Varying a minibinder against a DUF3168 domain-containing protein

The binder covered a patch of the DUF3168 domain-containing protein from Coriobacteriia where strands, loops and part of a helix met. The target offered two phenylalanines and an isoleucine there for nonpolar packing, along with charged side chains and backbone groups available for hydrogen bonds.

Target sequence: MDIERVVAKRLMDATGIKCVPDVPRERPDEFVQVTLAATSATRFIQSPRVLATSWAKTRRRAREIAEAVERACSAIEDEPNVFSAVSDGTYRWDDPDTGTPRYQTNINLTICE

Starting binder, 67 residues: QSEEEQKRRIIEQTLRTLARGLRKIAARALIGAEYGDDAPNAMSLENAIEAAAELIEEFVSTIEAKL

Predicted starting complex, target first:
């Protein structure tokens, strides 16, 4: 399972905000970047941690997007192989290169493929 | 809200999430029983039992970490 693309699709469908695995070359004014930070696994159960980074032109808008992402985590559980998708903190993390406002949301998943 | 009430709420929420996961595993086993273990989203009964055991172990660790 390509977890970054699956999560991005579910979040995009639920929020209406562009969600992508990679920062686009032509950067939109606002978007969510979905990256796999870590994963652990047993024989049948995988526990990925996914980072949803909400980018916007203003801090207020980035925070609003991050809050929408938090509310949308339950939509990830509609995926047949996802048992649990829970947000576990949202932190301000402006882009160090450009100063662009960003909020990063940790999403802990439990999946079985 | 007391510390004991907060701990109780954490346990209850975690157990409800676990129950939802166990129902998803059971649904995959039902697909396997009806359409064959290699059907999409199917799981054999043996693998479903093992996956359920692993899910419970994961959620025990989750409770320990939150308390």
């Amino acid at each position: 399972m390509d977890i970054e693309r699956v999560v991005a699709k579910r979040l995009m469908d639920a929020t209406g905000i562009k969600c992508v695995p990679d920062v686009p070359r032509e950067r939109p004014d606002e978007f969510v970047q979905v990256t796999l930070a870590a994963t652990s696994a047993t024989r049948f159960i995988q526990s990925p941690r996914v980072l949803a980074t909400s980018w916007a032109k203003t801090r207020r808008r980035a925070r609003e997007i991050a809050e929408a992402v938090e509310r949308a985590c339950s939509a990830i559980e509609d995926e047949p192989n996802v048992f649990s998708a829970v947000s576990d903190g949202t932190y301000r993390w402006d882009d160090p290169d450009t100063g662009t406002p960003r909020y990063q949301t940790n999403i802990n998943l439990t999946i079985c493929e | 809200q007391s510390e004991e009430e907060q701990k109780r709420r954490i346990i209850e929420q975690t157990l409800r999430t676990l129950a939802r996961g166990l129902r998803k595993i059971a649904a995959r086993a039902l697909i396997g029983a009806e359409y064959g273990d290699d059907a999409p989203n199917a799981m054999s009964l043996e693998n479903a039992i093992e996956a359920a055991a692993e899910l419970i172990e994961e959620f025990v660790s989750t409770i320990e970490a939150k308390l």

All structures and binding outcomes here were computed by a model, and none was measured experimentally.

At the start, the binder's first helix used Arg20 for a salt bridge with target Glu77, and Lys24 and Ile25 to pack against target Phe83. Lys24 also hydrogen-bonded to the target backbone at Glu77 and Val82, as binder Arg28 did at Cys112 and Glu113. From the second helix, Asn47, Glu50 and Ala51 gathered around target Phe44. Binder Glu54 lay along the target loop from Thr42 to Ile45, and binder Leu55 touched target Ile45 and Phe83. This design was the first reference, meaning the best design so far, on which each step was built and against which it was judged.

The first step changed binder glutamine 1 to serine, and predicted binding stayed about the same. Neither residue made lasting contact with the target from this loop position at the tip of the chain. The substitution was not kept.

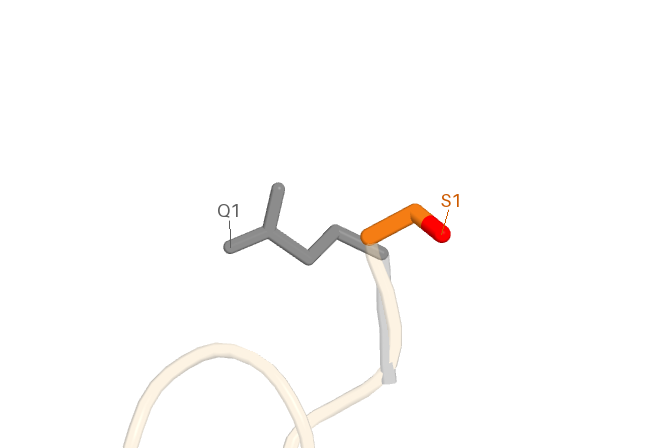
Glutamine 1 (gray) to serine (orange), with the old binder laid onto the new pose and no target residue (blue in other close-ups) near enough to draw. In every panel, a dashed line is a polar contact in that particular model; the text counts only contacts that most of the models share.

Changing binder glutamate 50 to phenylalanine made little difference to predicted binding. Both side chains rested against target Phe44 from the second helix. Elsewhere, binder Arg28 gained a hydrogen bond to target Asn81, and binder Met43 reached target Cys112. An aromatic ring seemingly offered Phe44 little beyond what the carbons of glutamate already supplied, and the reference stood.

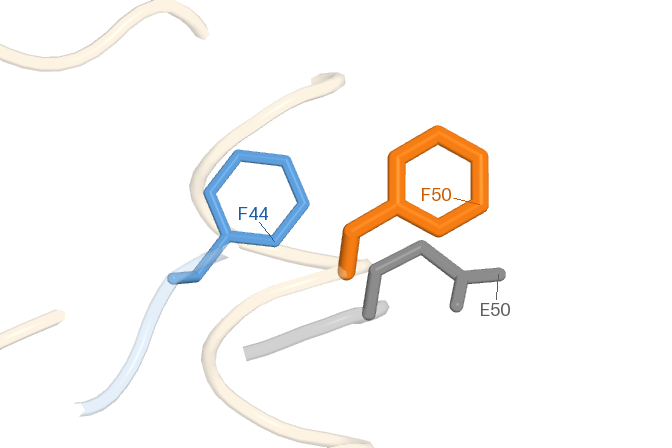
Glutamate 50 to phenylalanine, beside target Phe44.

The next step combined binder arginine 28 to lysine with glutamate 54 to leucine, and predicted binding was roughly level with the reference. Arg28 had bonded to the backbone at the target's chain end, and Glu54 to target Thr42 and the nearby loop backbone. Leucine cannot make such side-chain hydrogen bonds, but the variant could not be placed reliably, so its contacts could not explain the tie. Neither substitution was retained.

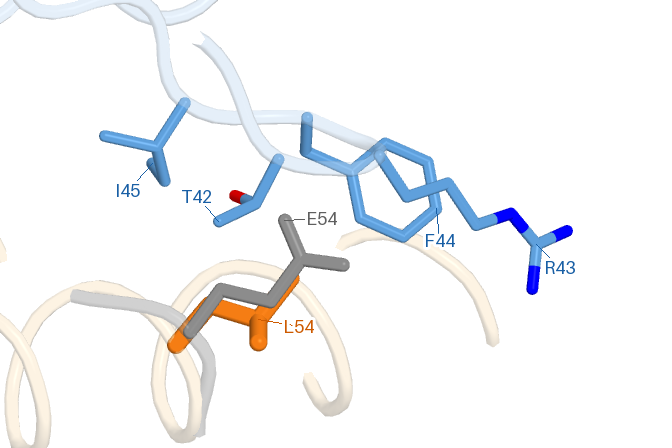
Glutamate 54 to leucine, with target Thr42, Arg43, Phe44 and Ile45.

Binder glutamate 58 to isoleucine made predicted binding much stronger. On the second helix, the glutamate had only grazed target Ser47, whereas isoleucine packed against target Ile45. A branched hydrocarbon probably suited this neighbor better than a carboxylate, which is costly to remove from water. Binder Arg28 also gained a hydrogen bond to target Asn81 and packing with target Phe83 and Cys112. This variant became the reference.

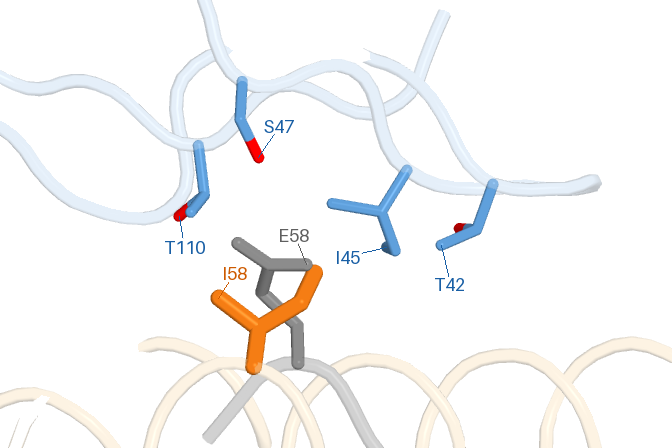
Glutamate 58 to isoleucine, among target Thr42, Ile45, Ser47 and Thr110.

With binder arginine 20 changed to aspartate and arginine 28 to tyrosine, predicted binding was much weaker. Arg20 had paired with target Glu77, while Arg28 had engaged target Asn81, Phe83, Cys112 and Glu113. The new arrangement was too uncertain to read. Placing an acid near Glu77 was a plausible cause, although this step could not separate the two substitutions. Both were dropped.

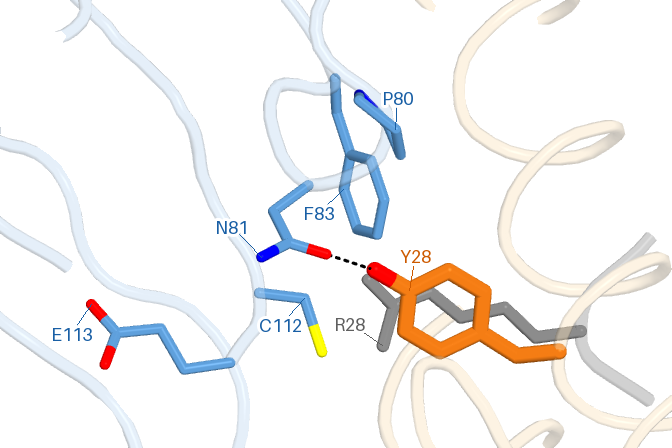
Arginine 28 to tyrosine, with target Asn81, Phe83, Cys112 and Glu113.

Binder lysine 66 to valine gave much weaker predicted binding. This position, late in the second helix, had no stable target contact with either side chain. Elsewhere, binder Arg28 lost its packing with target Phe83 and Cys112, and binder Met43 left target Phe44, while binder Arg20 gained a hydrogen bond to the Phe83 backbone. The contacts did not reveal how the substitution produced these shifts. The reference kept its lysine.

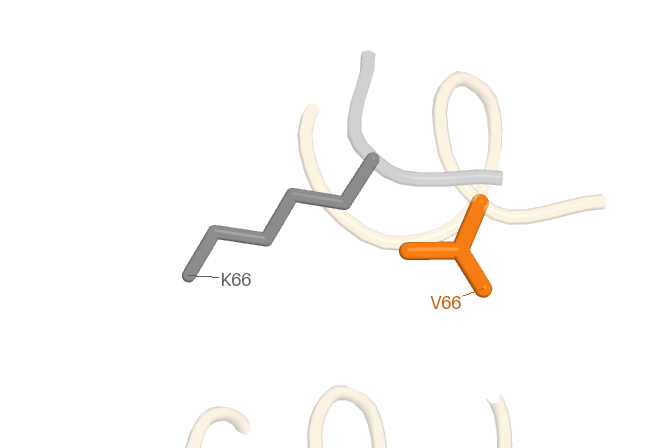
Lysine 66 to valine, with the old binder overlaid on the new pose and no target residue in range.

When binder aspartate 37 was changed to threonine, predicted binding became weaker. Neither residue held on to the target from this loop position, so the contacts left the loss unexplained. Aspartate often stabilizes turns, and an effect on the binder's own shape was one possibility. Asp37 stayed.

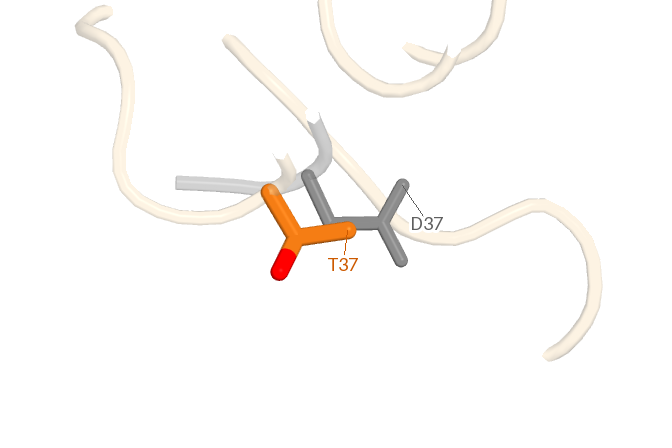
Aspartate 37 to threonine, with no target residue close enough to show.

Binder arginine 28 to lysine, made alone, weakened predicted binding. Lysine preserved the hydrogen bond to target Asn81 and the packing with target Cys112, but lost the contact with target Phe83 and the bonds to the backbone of Cys112 and Glu113. Its single amine probably could not span the groups reached by arginine's broad, flat guanidinium. Binder Asn41 gained a hydrogen bond to target Asn81, and binder Leu55 shifted from target Thr110 to Ile45, evidently without making up the difference. The arginine was retained.

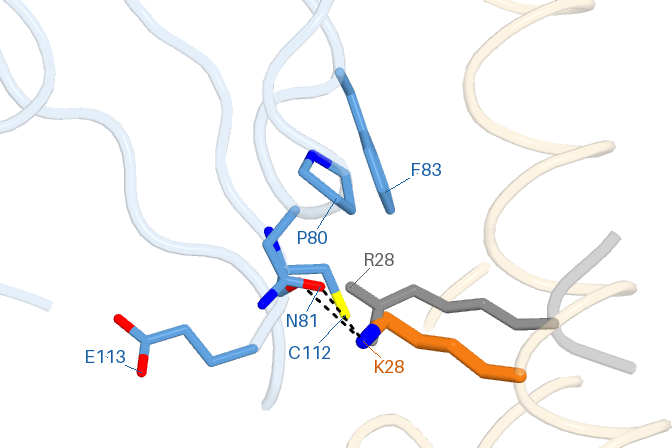
Arginine 28 to lysine, near target Asn81, Phe83, Cys112 and Glu113.

Pairing binder arginine 28 to histidine with glutamate 54 to glycine left predicted binding far weaker. Histidine is shorter than the arginine that had reached the target's chain end, and glycine has no side chain to replace the glutamate's bonds to the target loop at Thr42, Arg43 and Phe44. Glycine also tends to loosen helices. Any of these could have contributed, but no dependable pose emerged, and the pair was discarded.

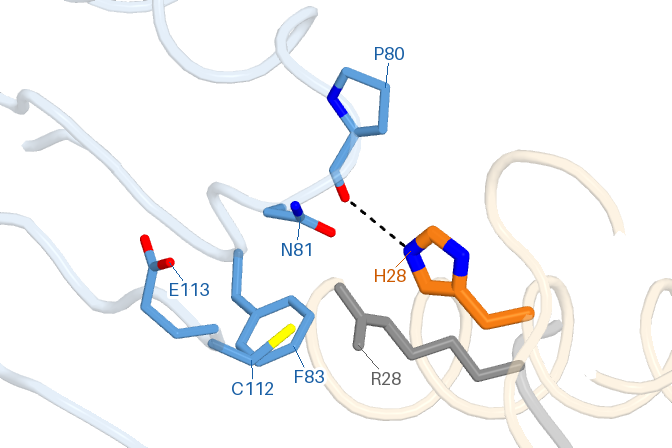
Arginine 28 to histidine, alongside target Asn81, Phe83, Cys112 and Glu113.

Binder arginine 20 to glutamate, together with alanine 51 to leucine, weakened predicted binding greatly. The salt bridge with target Glu77 gave way to two negative charges close together. Leu51 reached target Ile45 and Cys112 as well as Phe44, and binder Glu54 and Leu55 also gained packing with Ile45. However, binder Met43 lost target Phe44 and Cys112, and Glu54 stopped packing against target Thr42. Repulsion would fit both this result and the earlier one with aspartate at position 20, though crowding by leucine could not be excluded. The reference was unchanged.

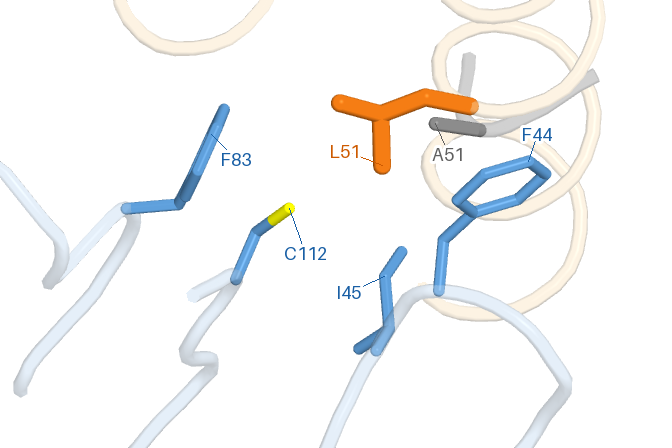
Alanine 51 to leucine, with target Phe44, Ile45, Phe83 and Cys112.

Another step joined binder arginine 28 to tyrosine with glutamate 50 to leucine, and predicted binding hardly moved. Tyrosine kept the packing with target Phe83 and Cys112 without arginine's hydrogen bonds. Leucine stayed against target Phe44 but gave up the salt bridge that Glu50 made with target Arg43 in this reference, and binder Met43 lost touch with Phe44. A flat ring may have replaced arginine's packing better than lysine did, or the leucine may have offset a loss. The tie also cast more suspicion on Asp20 in the earlier tyrosine pair. Neither substitution was carried forward.

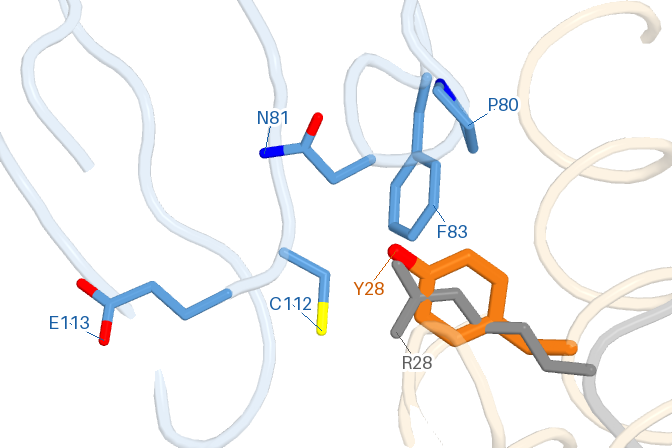
Arginine 28 to tyrosine, shown with target Pro80, Asn81, Phe83, Cys112 and Glu113.

Changing binder leucine 55 to glycine led to weaker predicted binding. The leucine had packed against target Thr110, while glycine only brushed target Ile45. Binder Lys24 and Arg28 both lost their packing with target Phe83, and Arg28 lost its bond to target Asn81. New contacts from binder Ile25, Asn41 and Phe59 to target Cys112, Pro80 and Phe83, respectively, suggested an interface resettling around a gap or a more flexible second helix. Leu55 remained.

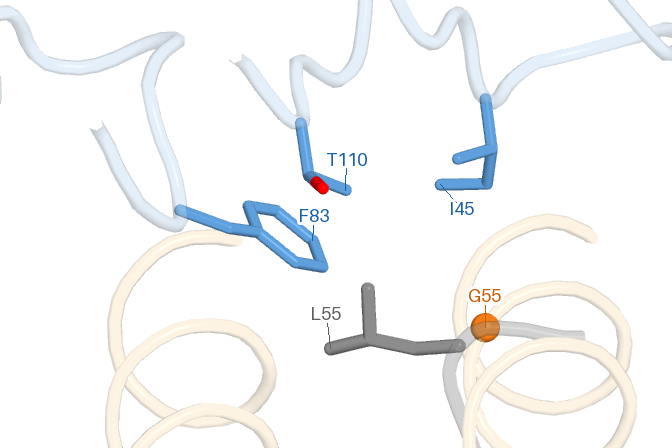
Leucine 55 to glycine, facing target Ile45, Phe83 and Thr110.

Changing binder phenylalanine 59 to serine strengthened predicted binding. The ring had only skimmed target Ser84 and Thr110 from the second helix, and serine made no persistent contact. The gains appeared on the first helix, where Gln13 met target Val86, and Thr17 packed against target Phe83 and hydrogen-bonded to Ser84. Removing a bulky, poorly engaged ring may have let that helix settle onto the target strand. Binder Arg28 lost packing with target Phe83 and Cys112, as did binder Glu54 with target Thr42. The variant, carrying Ile58 and Ser59, became the reference.

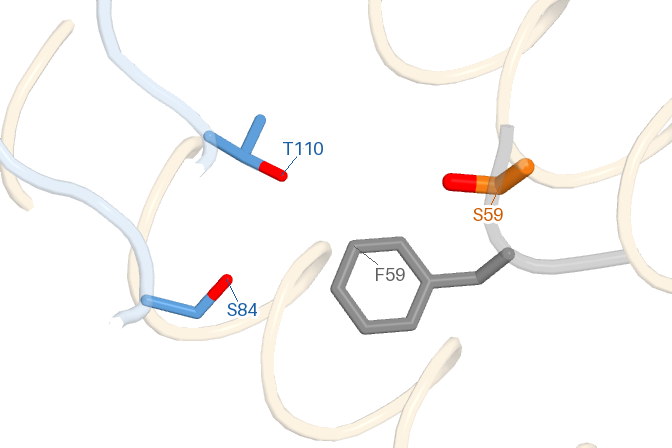
Phenylalanine 59 to serine, near target Ser84 and Thr110.

Binder glutamine 1 to serine was tried on this new reference and left predicted binding essentially unchanged. The chain tip again had no regular partner on the target before or after, and the variant was set aside.

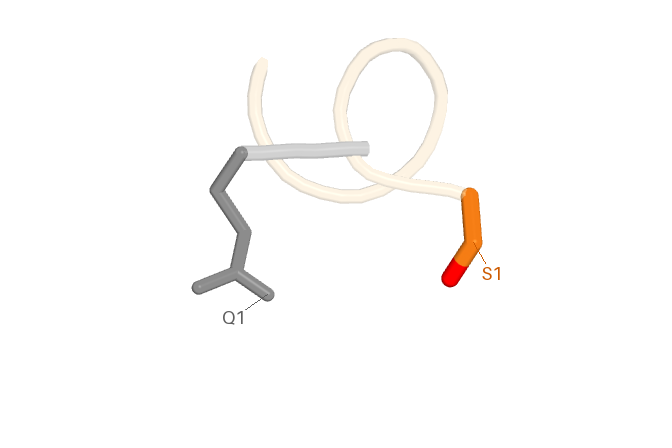
Glutamine 1 to serine, with the old binder superimposed on the new pose and no target residue near enough to appear.

After binder alanine 52 was changed to serine, predicted binding was much as before. Neither residue engaged the target steadily from this spot on the second helix, so the added hydroxyl apparently had nothing to offer the interface. The alanine stayed.

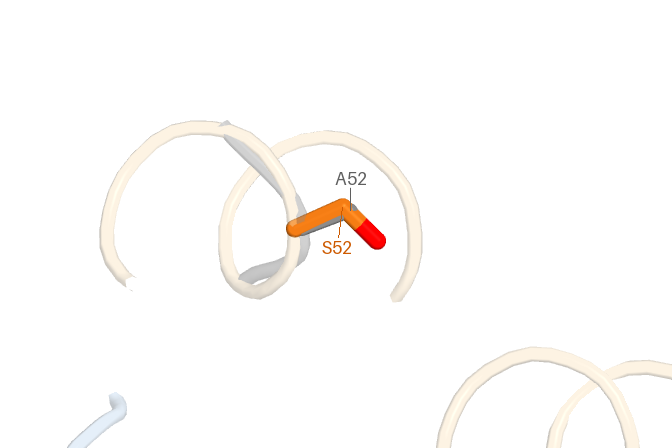
Alanine 52 to serine, with no target residue within drawing range.

Binder glutamine 1 to serine and lysine 66 to valine, made together, gave stronger predicted binding. Neither position had a lasting target contact in either design, so the contacts did not account for the gain. Serine alone had been neutral, and valine alone had been strongly unfavorable on an earlier reference, which suggested that their effects depended on the surrounding sequence. Both were kept.

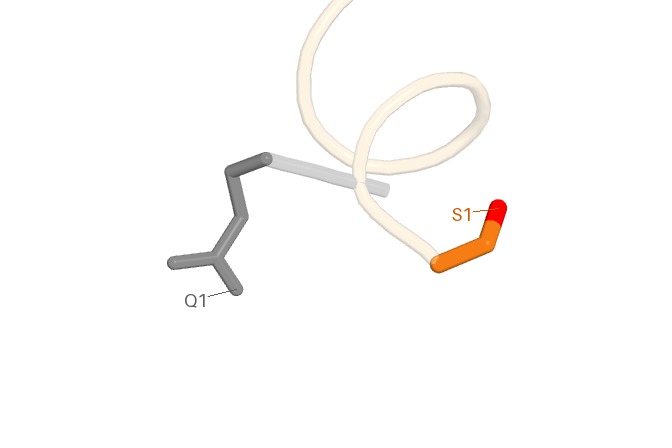
Glutamine 1 to serine, with the old binder aligned to the new pose and no target residue close enough to draw.

That variant was the best overall, with much stronger predicted binding than the start and a confidently modelled interface. It carried glutamine 1 to serine, glutamate 58 to isoleucine, phenylalanine 59 to serine and lysine 66 to valine.

Final binder: SSEEEQKRRIIEQTLRTLARGLRKIAARALIGAEYGDDAPNAMSLENAIEAAAELIEISVSTIEAVL

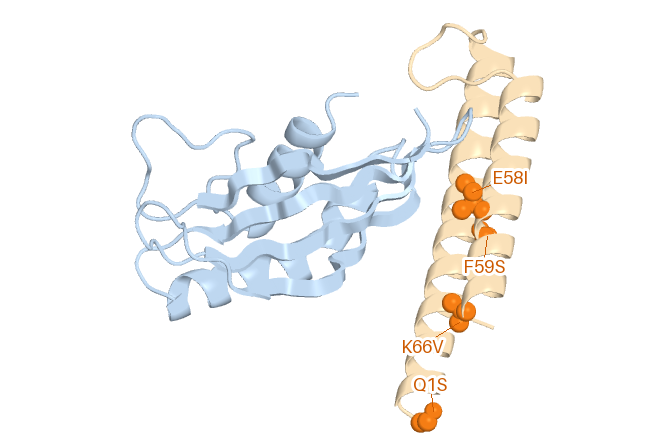
The whole final complex, with the target pale blue, the binder pale orange and the side chains that differ from the start as orange spheres.

Against this target, the predictions favored a first helix with long, positively charged side chains: Arg20 paired with target Glu77, Lys24 lying across target Phe83 while bonding to nearby backbone, and Arg28 reaching the backbone of target Cys112 and Glu113. Binder Gln13 and Thr17 extended that face to target Val86 and Ser84. On the second helix, Asn47, Glu50, Ala51 and Glu54 surrounded target Phe44, with the two acids also engaging target Arg43 and Thr42. Nonpolar side chains were favored at binder positions 55 and 58, against target Phe83 and Ile45, with isoleucine at 58 giving the clearest single gain. At position 59, small serine was preferred to phenylalanine.

The predictions argued against lysine at binder position 28, glycine at 55 and threonine at 37. Acids at position 20 also looked unfavorable, as did histidine at 28, leucine at 51 and glycine at 54, though all were seen only in paired substitutions. Positions without target contacts still affected predicted binding, and were best judged afresh on each new reference.